The target was a DUF600 family protein; the sequence shown may be a single domain of it.

Target sequence: MASKLRNLFSRLIPAGLVAIAMSAPASAQVAPQNTGQMDGIAREMVNSGKLDNIDWVEVSAIFGIDADGDVVESYGYAYDRSGIPHAVTFLTDAVEQEVKSYREWLKREHRGDFIKMLFQFNRETRRFNADFEYDNPLRWQVTPKNLEKITAELRPNLGSR

Starting binder sequence: DEEEEEREEELLLFKLFVEYLKSQFKMFIRKLKKKAKAFKNEKLKKRVIRFLDALQEYFEDFLDSIVKEAEKAQ

Computed backbone of the complex, before any changes:
């Protein structure tokens, strides 16, 4: 019986968070906002085909950037409706170009000097989140010891409000 | 059965870690392929890229074999 496993991963899906997704239709009537660069990243991650066989709700992707501005680290998780993480490598040339484009856009705001980015997306609410690391190349690193903890910590919370 | 549940959890975590290793190796190979694309000798460039693709596939197949052996130990 997988009760320990179910309990571990069930903490990733709080009951009742799905109910708020219905508020988005009213916002769409006002005027859809093109979020631009973040939408481009999510679109190319989906277009990569890596999610086609997963009943996913949310994704978390880590992108590491070298001194030349190239993506040199990429890994992530797709969290299915039951909250079970599925490891996914999202990086394609198209995804890399969207990440680089977003980073160049952020430079105008003096936020583009990060060495790692955590990018998160919820397919049902269409909400995004990005978190940036500037100094510690070990942030979000996966190890055998932290694997259970890190997959839970990387779980997005982008459901309805 | 708590022992069976622990083995199932260990197997899941092991599989997640193997996929992380595969992603890190893919990124390493991607970096080497980008360097190889700068070669002036077109025949050398193509052979190196083909080798790197084969090396990646071999490594991924090797790790998949380790996962299959772990599944049999269940």
């Amino acid at each position: 019986m997988a009760s320990k496993l179910r309990n571990l991963f069930s903490r990733l899906i709080p009951a009742g968070l799905v109910a708020i997704a219905m508020s988005a239709p009213a916002s769409a009537q006002v005027a859809p906002q093109n979020t631009g660069q973040m939408d481009g990243i999510a679109r190319e991650m989906v277009n990569s085909g890596k999610l086609d066989n997963i009943d996913w709700v949310e994704v978390s992707a880590i992108f590491g950037i070298d001194a030349d501005g190239d993506v040199v680290e990429s890994y992530g998780y797709a969290y299915d409706r039951s909250g079970i993480p599925h490891a996914v490598t999202f990086l394609t040339d198209a995804v890399e170009q969207e990440v680089k484009s977003y980073r160049e856009w952020l430079k105008r705001e003096h936020r583009g000097d990060f060495i790692k980015m955590l990018f998160q997306f919820n397919r049902e609410t269409r909400r995004f989140n990005a978190d940036f690391e500037y100094d510690n190349p070990l942030r979000w690193q996966v190890t055998p010891k932290n694997l259970e903890k890190i997959t839970a910590e990387l779980r997005p919370n982008l459901g309805s409000r | 059965d708590e022992e069976e549940e622990e083995r199932e959890e260990e197997l899941l975590l092991f599989k997640l870690f193997v996929e992380y290793l595969k992603s890190q190796f893919k990124m390493f190979i991607r970096k080497l392929k980008k360097k190889a694309k700068a070669f002036k000798n077109e025949k050398l460039k193509k052979r190196v890229i083909r080798f790197l693709d084969a090396l990646q596939e071999y490594f991924e197949d090797f790790l998949d074999s380790i996962v299959k052996e772990a599944e049999k130990a269940q």

The structures described here were computed, and the effect of every sequence change was likewise inferred from how favorably a structure prediction model judged the interface; nothing was measured.

The first design combined two mutations in the binder's first helix, E4→T and M27→L. In the starting binder, E4 had no steady contact with the target, whereas M27 lay against the target's V72, E73 and L91. With E4→T and M27→L, the binder appeared to bind the target less tightly, as predicted, and the starting binder remained the best design so far. The model could not place either new side chain with confidence. Leucine is hydrophobic like methionine, so the contacts did not explain the loss, nor could it be assigned to one mutation.

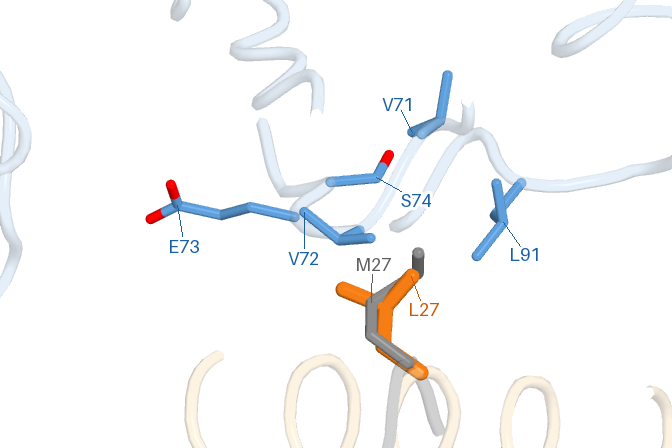
Close-up of M27→L, with the old side chain in gray, the new one in orange and the target's V71, V72, E73, S74 and L91 in blue. Throughout, dashed lines are the polar contacts of just the one model drawn; some don't hold up in repeat predictions, and the text doesn't count them.

The next design carried one mutation, E9→R, near the start of the same helix. E9 sat close to the target's E148, a pairing of two negative charges. The E9→R variant was predicted to bind the target better, probably, and it became the best design so far. R9 lay against E148 and formed a salt bridge with it. Replacing a repulsion with an attraction probably accounted for the gain, since nothing else had changed.

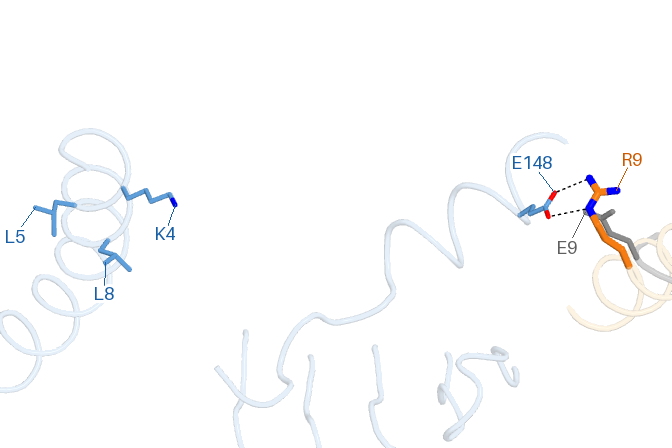
Close-up of E9→R, with the target's K4, L5, L8 and E148 drawn.

F17→K and K26→F were then tried together. F17 rested on the target's T143 and P144, and K26 stood near K50 of the target, like charge facing like. For this variant the predicted affinity was at parity, and the mutations were not carried forward. K17 now touched L147, and F26 reached T89. Elsewhere, the binder's Y20 gained T143 and P144 but lost Y75, and L16 lost P85. The exchange of contacts may have balanced out, though the pair could hide opposing effects.

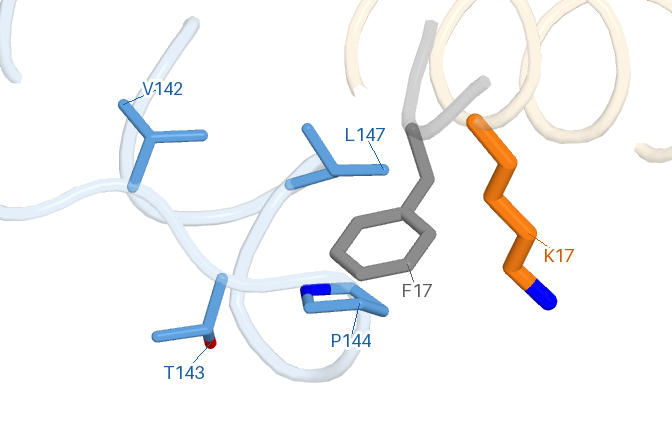
Close-up of F17→K, with the target's V142, T143, P144 and L147 drawn.

Another pair, Q24→H and R30→E, followed. Q24 made only marginal contact with the target's E73 and Y75, while R30 lay on L91 and formed salt bridges with D93 and E96. Introducing Q24→H and R30→E was predicted to lower binding to the target by a large margin, and the best design so far was kept. H24 hydrogen-bonded to E73 and touched Y75, but E30 had no steady contact, and the binder's K34 exchanged its salt bridge with E96 for one with D70. A negative charge at position 30 was probably unwelcome beside the acidic D93 and E96.

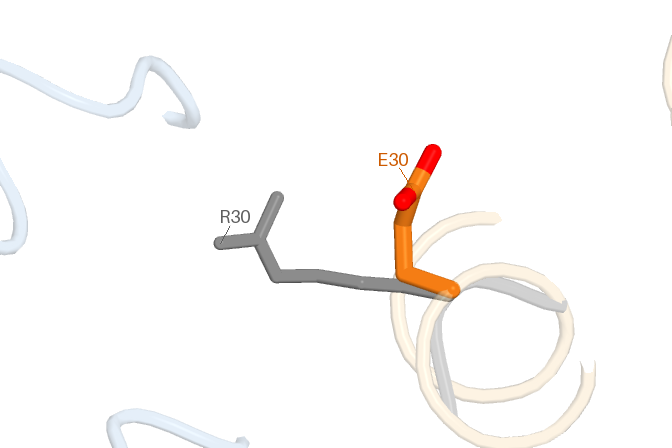
Close-up of R30→E, with the old binder laid onto the new pose and no target residue close enough to be drawn.

Position 30 was changed again in R9→H with R30→Y. At this stage R9 held its salt bridge with the target's E148, and R30 those with D93 and E96. With R9→H and R30→Y, the binder was predicted to bind the target less tightly, and neither mutation was retained. Contacts were not scarce: H9 hydrogen-bonded to E148, Y30 touched L91 and T92 and hydrogen-bonded to D93 and E96, and the binder's S23 gained hydrogen bonds to T89 and the backbone of S74. The likely cost was the loss of arginine's full positive charge near acidic residues, although the two positions could not be separated.

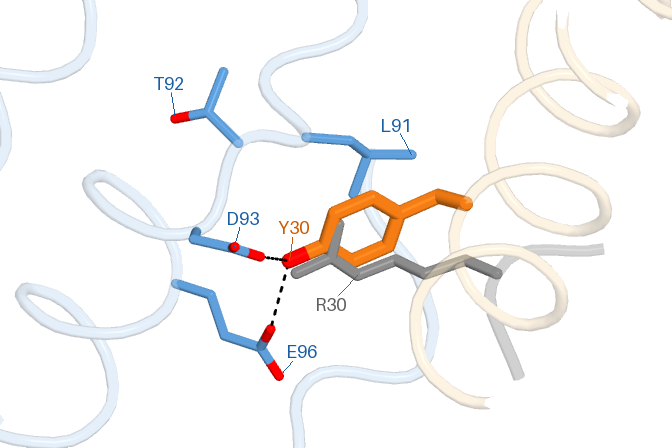
Close-up of R30→Y, with the target's L91, T92, D93 and E96 drawn.

L16→I and S23→A came next. L16 sat among the target's Y77, P85, H86, A87 and L147, and S23 touched T89. The L16→I, S23→A variant was predicted to bind the target much worse, probably, and was set aside. I16 kept only Y77 and P85, while A23 still touched T89. The thinner hydrophobic contact at position 16 offered a plausible reason, but this design alone could not exclude a contribution from S23→A.

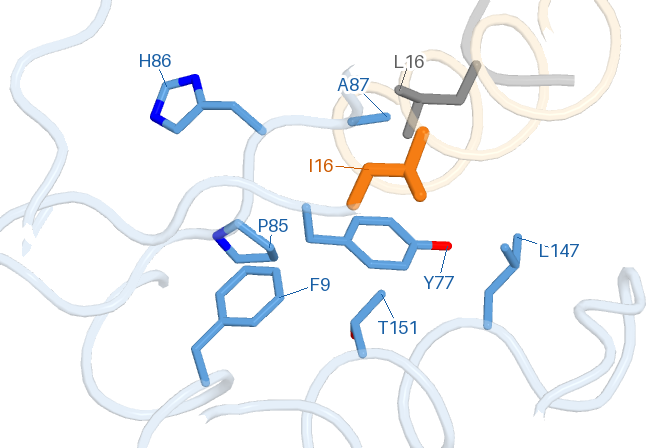
Close-up of L16→I, with the target's F9, Y77, P85, H86, A87, L147 and T151 drawn.

The same L16→I mutation was then made alone, again replacing a leucine that touched Y77, P85, H86, A87 and L147. For variant L16→I the predicted affinity change was a large loss, and L16 stayed. I16 now met only Y77 and L147. Isoleucine is as hydrophobic as leucine but branches nearer the backbone, so the shape of the side chain, rather than its polarity, probably mattered here.

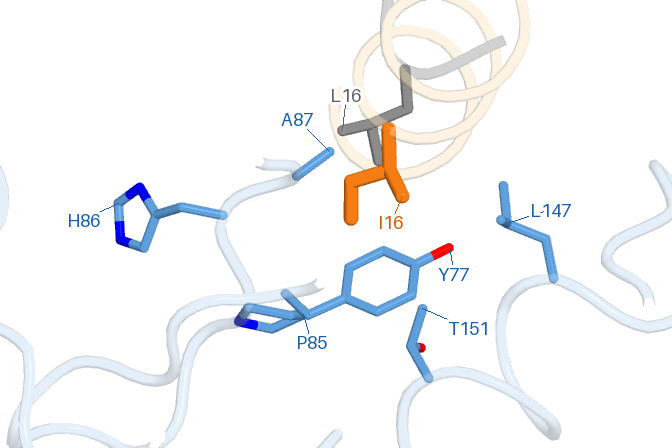
Close-up of L16→I as a single mutation, with the target's Y77, P85, H86, A87, L147 and T151 drawn.

L16→I appeared once more, this time beside R9→K. R9 was paired with the target's E148, and L16 had the same five neighbors as before. Introducing R9→K and L16→I was predicted to lower binding to the target, and the best design so far was unchanged. K9 preserved the contact and salt bridge with E148. I16 touched Y77, P85 and T151 but lost H86, A87 and L147, and the binder shifted in its pose. Given the single mutation's result, the isoleucine was the likelier source of the loss.

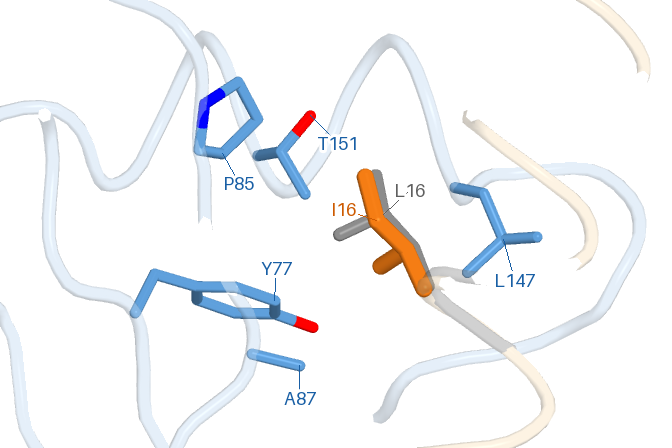
Close-up of L16→I in the design with R9→K, with the old binder laid onto the new pose and the target's Y77, P85, A87, L147 and T151 drawn.

F17→L and R30→Q were tested together. F17 lay on the target's T143 and P144, and R30 combined contact with L91 and salt bridges to D93 and E96. With F17→L and R30→Q, the binder was predicted to bind the target far less tightly, and the mutations were dropped. Neither new side chain could be placed reliably, so no new contacts could be described. The pair removed an aromatic ring and a positive charge, either of which might have contributed.

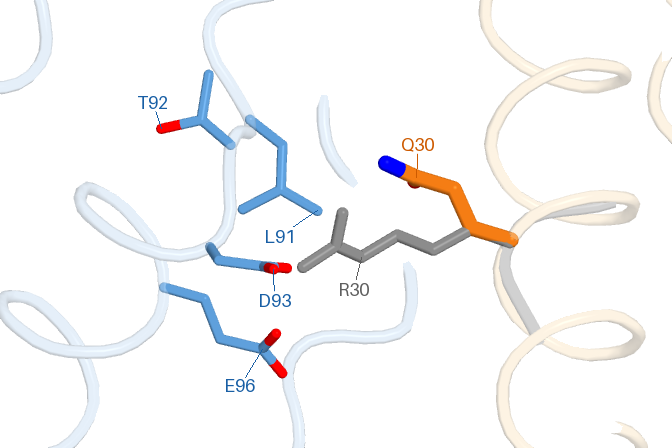
Close-up of R30→Q, with the variant laid onto the earlier design's pose and the target's L91, T92, D93 and E96 drawn.

L13→Y was paired with K34→R, towards the far end of the helix. L13 touched the target's L147 and E148, and K34 formed a salt bridge with E96. The L13→Y, K34→R variant was predicted to bind the target better, probably, and both mutations were carried forward. Y13 kept the same two neighbors, R34 bridged D93 as well as E96, and the binder's M27 gained V71. The additional salt bridge may have helped, but the share owed to each mutation was unknown.

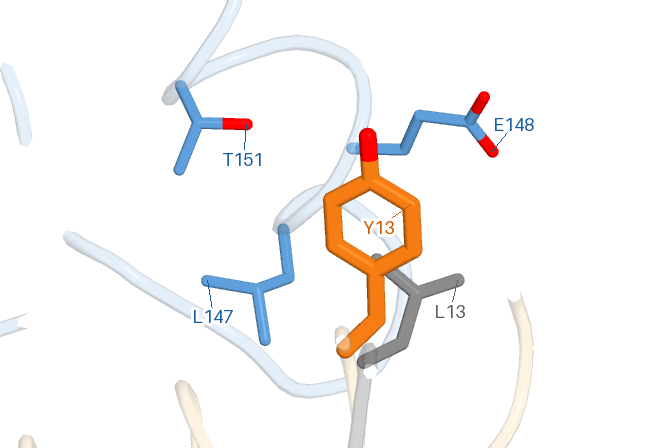
Close-up of L13→Y, with the target's L147, E148 and T151 drawn.

S23→V was a single mutation of a small, polar residue that touched the target's T89. For variant S23→V the predicted affinity change was a loss, and S23 was kept. V23 still touched T89, but the surroundings rearranged: M27 lost V71, and both R30 and R34 lost their salt bridges with D93, while R30 gained a hydrogen bond to the backbone of V71 and R34 a salt bridge with D70. The bulkier, nonpolar valine may have fitted poorly.

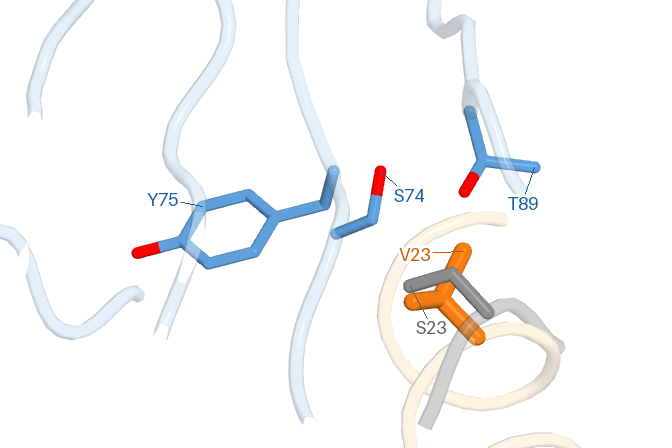
Close-up of S23→V, with the target's S74, Y75 and T89 drawn.

Q24→E and K26→T were introduced next. Q24 had only slight contact with the target's E73 and Y75, and K26 remained near the like-charged K50. Introducing Q24→E and K26→T was predicted to lower binding to the target, so neither was adopted. E24 stood near E73, and T26 had no steady contact. Repulsion between the two glutamates was a reasonable explanation, though the effect of K26→T was not isolated.

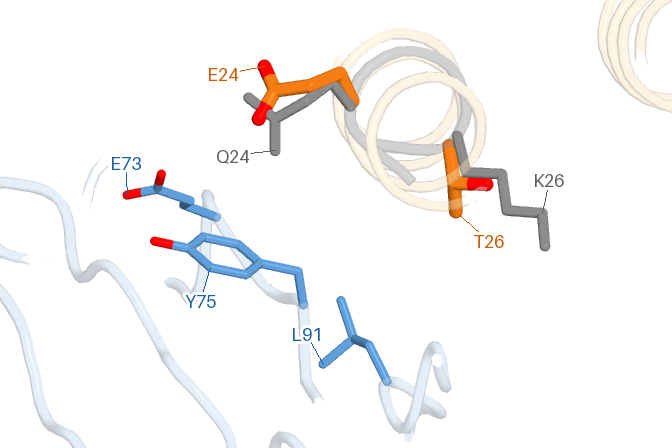
Close-up of Q24→E and K26→T, with the target's E73, Y75 and L91 drawn.

E19→F and K26→D formed the following pair. E19 touched the target's A87, and K26 was still close to K50. With E19→F and K26→D, the binder was predicted to bind the target less tightly, and the best design so far stood. F19 kept its contact with A87, D26 came only marginally near T89, and the binder's S23 lost T89. These small differences did not clearly explain the result.

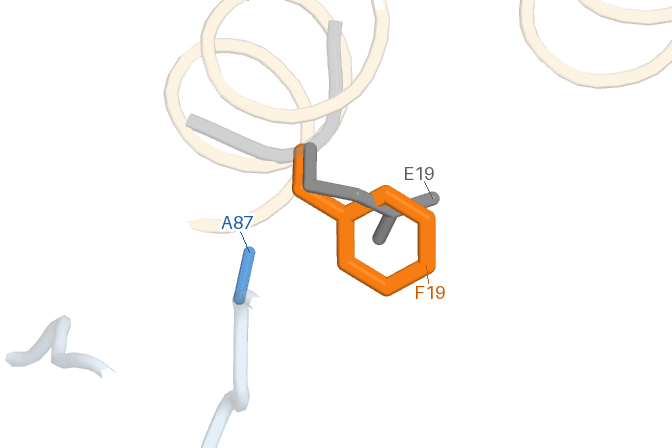
Close-up of E19→F, with the target's A87 drawn.

R34→E reversed the charge at a position that had formed salt bridges with the target's D93 and E96. The R34→E variant was predicted to bind the target worse, probably, and R34 was retained. E34 had no steady contact, and M27 lost V71. As a single mutation, it pointed to charge: a glutamate could not pair with acidic residues and would tend to be repelled by them.

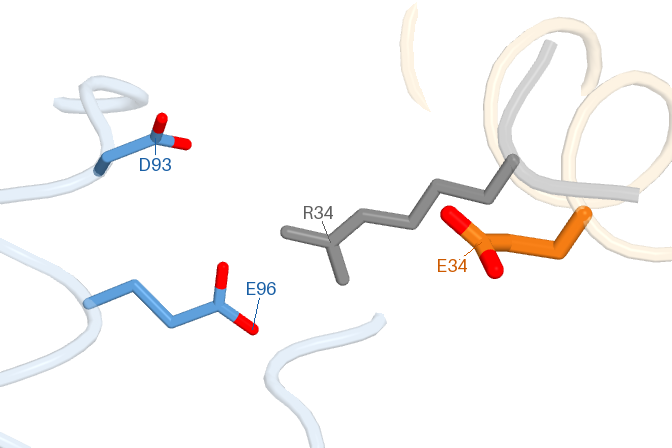
Close-up of R34→E, with the target's D93 and E96 drawn.

Y13→L, which restored the original residue, was combined with Y20→I. Y13 touched the target's L147 and E148, and Y20 touched Y75 and V142. For this variant the predicted affinity change was a large loss, and both tyrosines were kept. L13 retained its two neighbors, but I20 kept only Y75. The pose shifted, M27 lost V71, and R34 turned from D93 to D70. The loss of aromatic surface may have contributed, without showing which tyrosine mattered more.

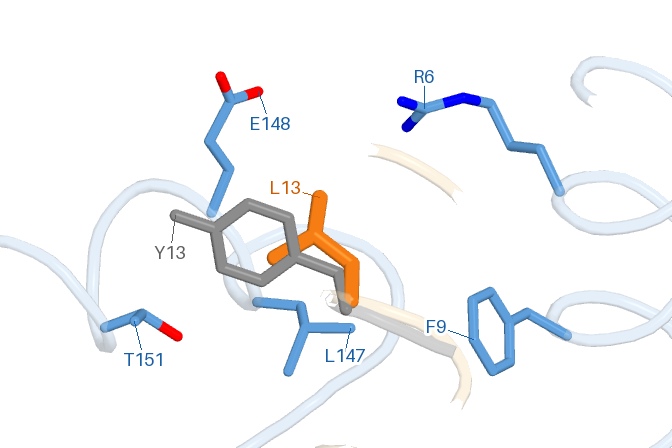
Close-up of Y13→L, with the old binder laid onto the new pose and the target's R6, F9, L147, E148 and T151 drawn.

F17→Y was joined with K26→W. F17 now touched the target's V142, T143, P144 and L147, while K26 faced K50. Introducing F17→Y and K26→W was predicted to raise binding to the target, and the variant became the best design so far. Y17 kept all four neighbors, W26 lay on T89 and L91, and R9 gained contact with E148. The new aromatic contact at position 26, in place of a like-charge approach, was a likely but unisolated contributor.

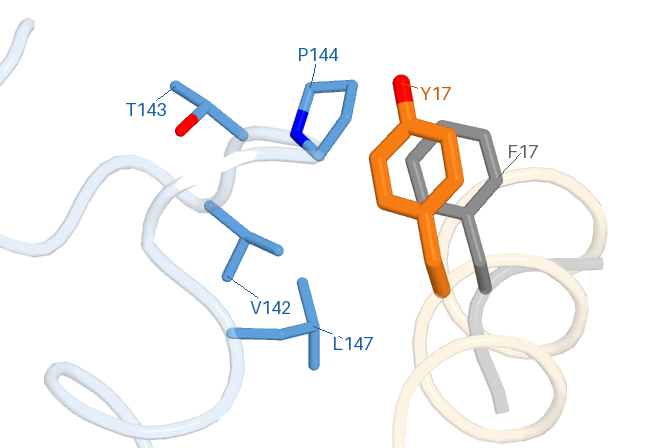
Close-up of F17→Y, with the target's V142, T143, P144 and L147 drawn.

R9→K was next combined with M27→F. R9 contacted and salt-bridged the target's E148, and M27 touched V71, V72, E73 and L91. With R9→K and M27→F, the binder was predicted to bind the target more tightly, and both mutations were carried forward. K9 kept the salt bridge, and F27 added S74 to its predecessor's neighbors. In a shifted pose, L16 gained contact with Y77 and Q24 a hydrogen bond to E73, while Y17 lost V142, W26 lost T89 and R30 lost L91. The broader contact of phenylalanine may have helped.

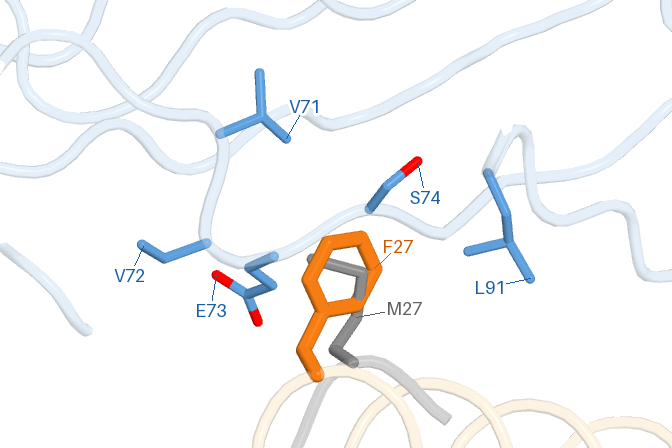
Close-up of M27→F, with the target's V71, V72, E73, S74 and L91 drawn.

L12→I and R30→L were then tried. L12 touched the target's I84, and R30 formed a salt bridge with E96 and a hydrogen bond to the backbone of V71. The L12→I, R30→L variant was predicted to bind the target worse, probably, and was not adopted. I12 lost its contact, L30 only grazed V71, and Q24 no longer lay against E73. Leucine can form neither a salt bridge nor a side-chain hydrogen bond, which probably contributed.

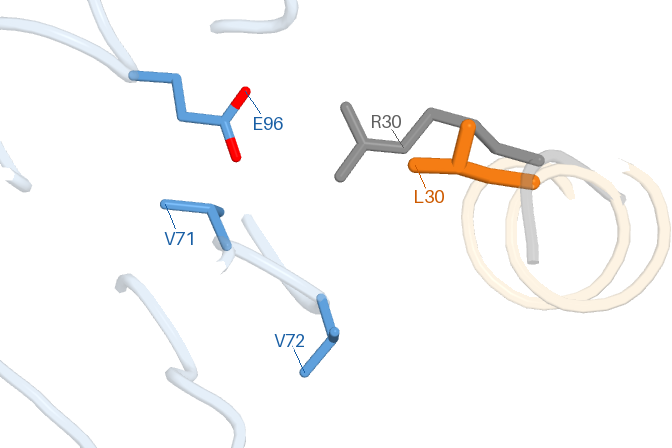
Close-up of R30→L, with the target's V71, V72 and E96 drawn.

The best design overall was therefore the one completed by R9→K and M27→F. It differed from the starting binder by E9→K, L13→Y, F17→Y, K26→W, M27→F and K34→R, and was predicted to bind far better.

Final binder sequence: DEEEEEREKELLYFKLYVEYLKSQFWFFIRKLKRKAKAFKNEKLKKRVIRFLDALQEYFEDFLDSIVKEAEKAQ

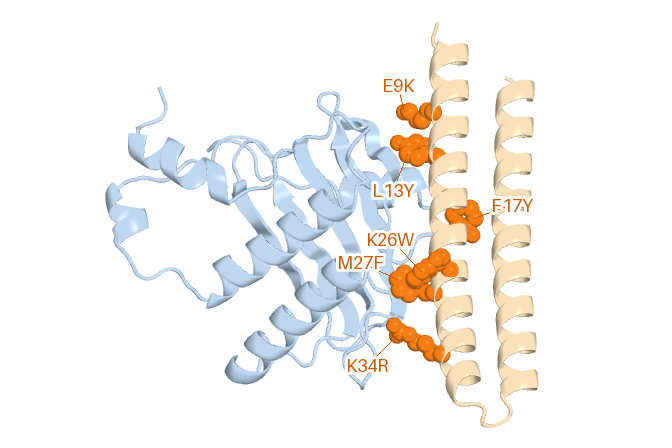
The whole final complex, with the target in pale blue, the binder in pale orange and the side chains that differ from the start as orange spheres.

Taken together, the predictions favored a binder that met this target through one face of its first helix, with a hydrophobic and aromatic center flanked by positive charge. At position 9, a basic residue suited E148: arginine improved on glutamate by itself, and lysine kept the salt bridge. At position 34, a basic residue suited E96, and glutamate alone was unfavorable. Arginine was also favored at position 30, where glutamate, tyrosine, glutamine and leucine all accompanied losses, though always beside a second mutation.

Between these charges, position 16 called for leucine against Y77, P85, H86, A87 and L147; isoleucine was unfavorable even alone. Tyrosine at 13 and 20, an aromatic residue at 17 and 26, and phenylalanine at 27 were supported less firmly, because their evidence came from paired mutations, and lysine at 17 had accompanied parity. Serine at 23 was preferable to valine beside T89. The predictions advised against acidic side chains facing E73, D93, E96 or E148, and against assuming that one hydrophobic residue can replace another of similar size.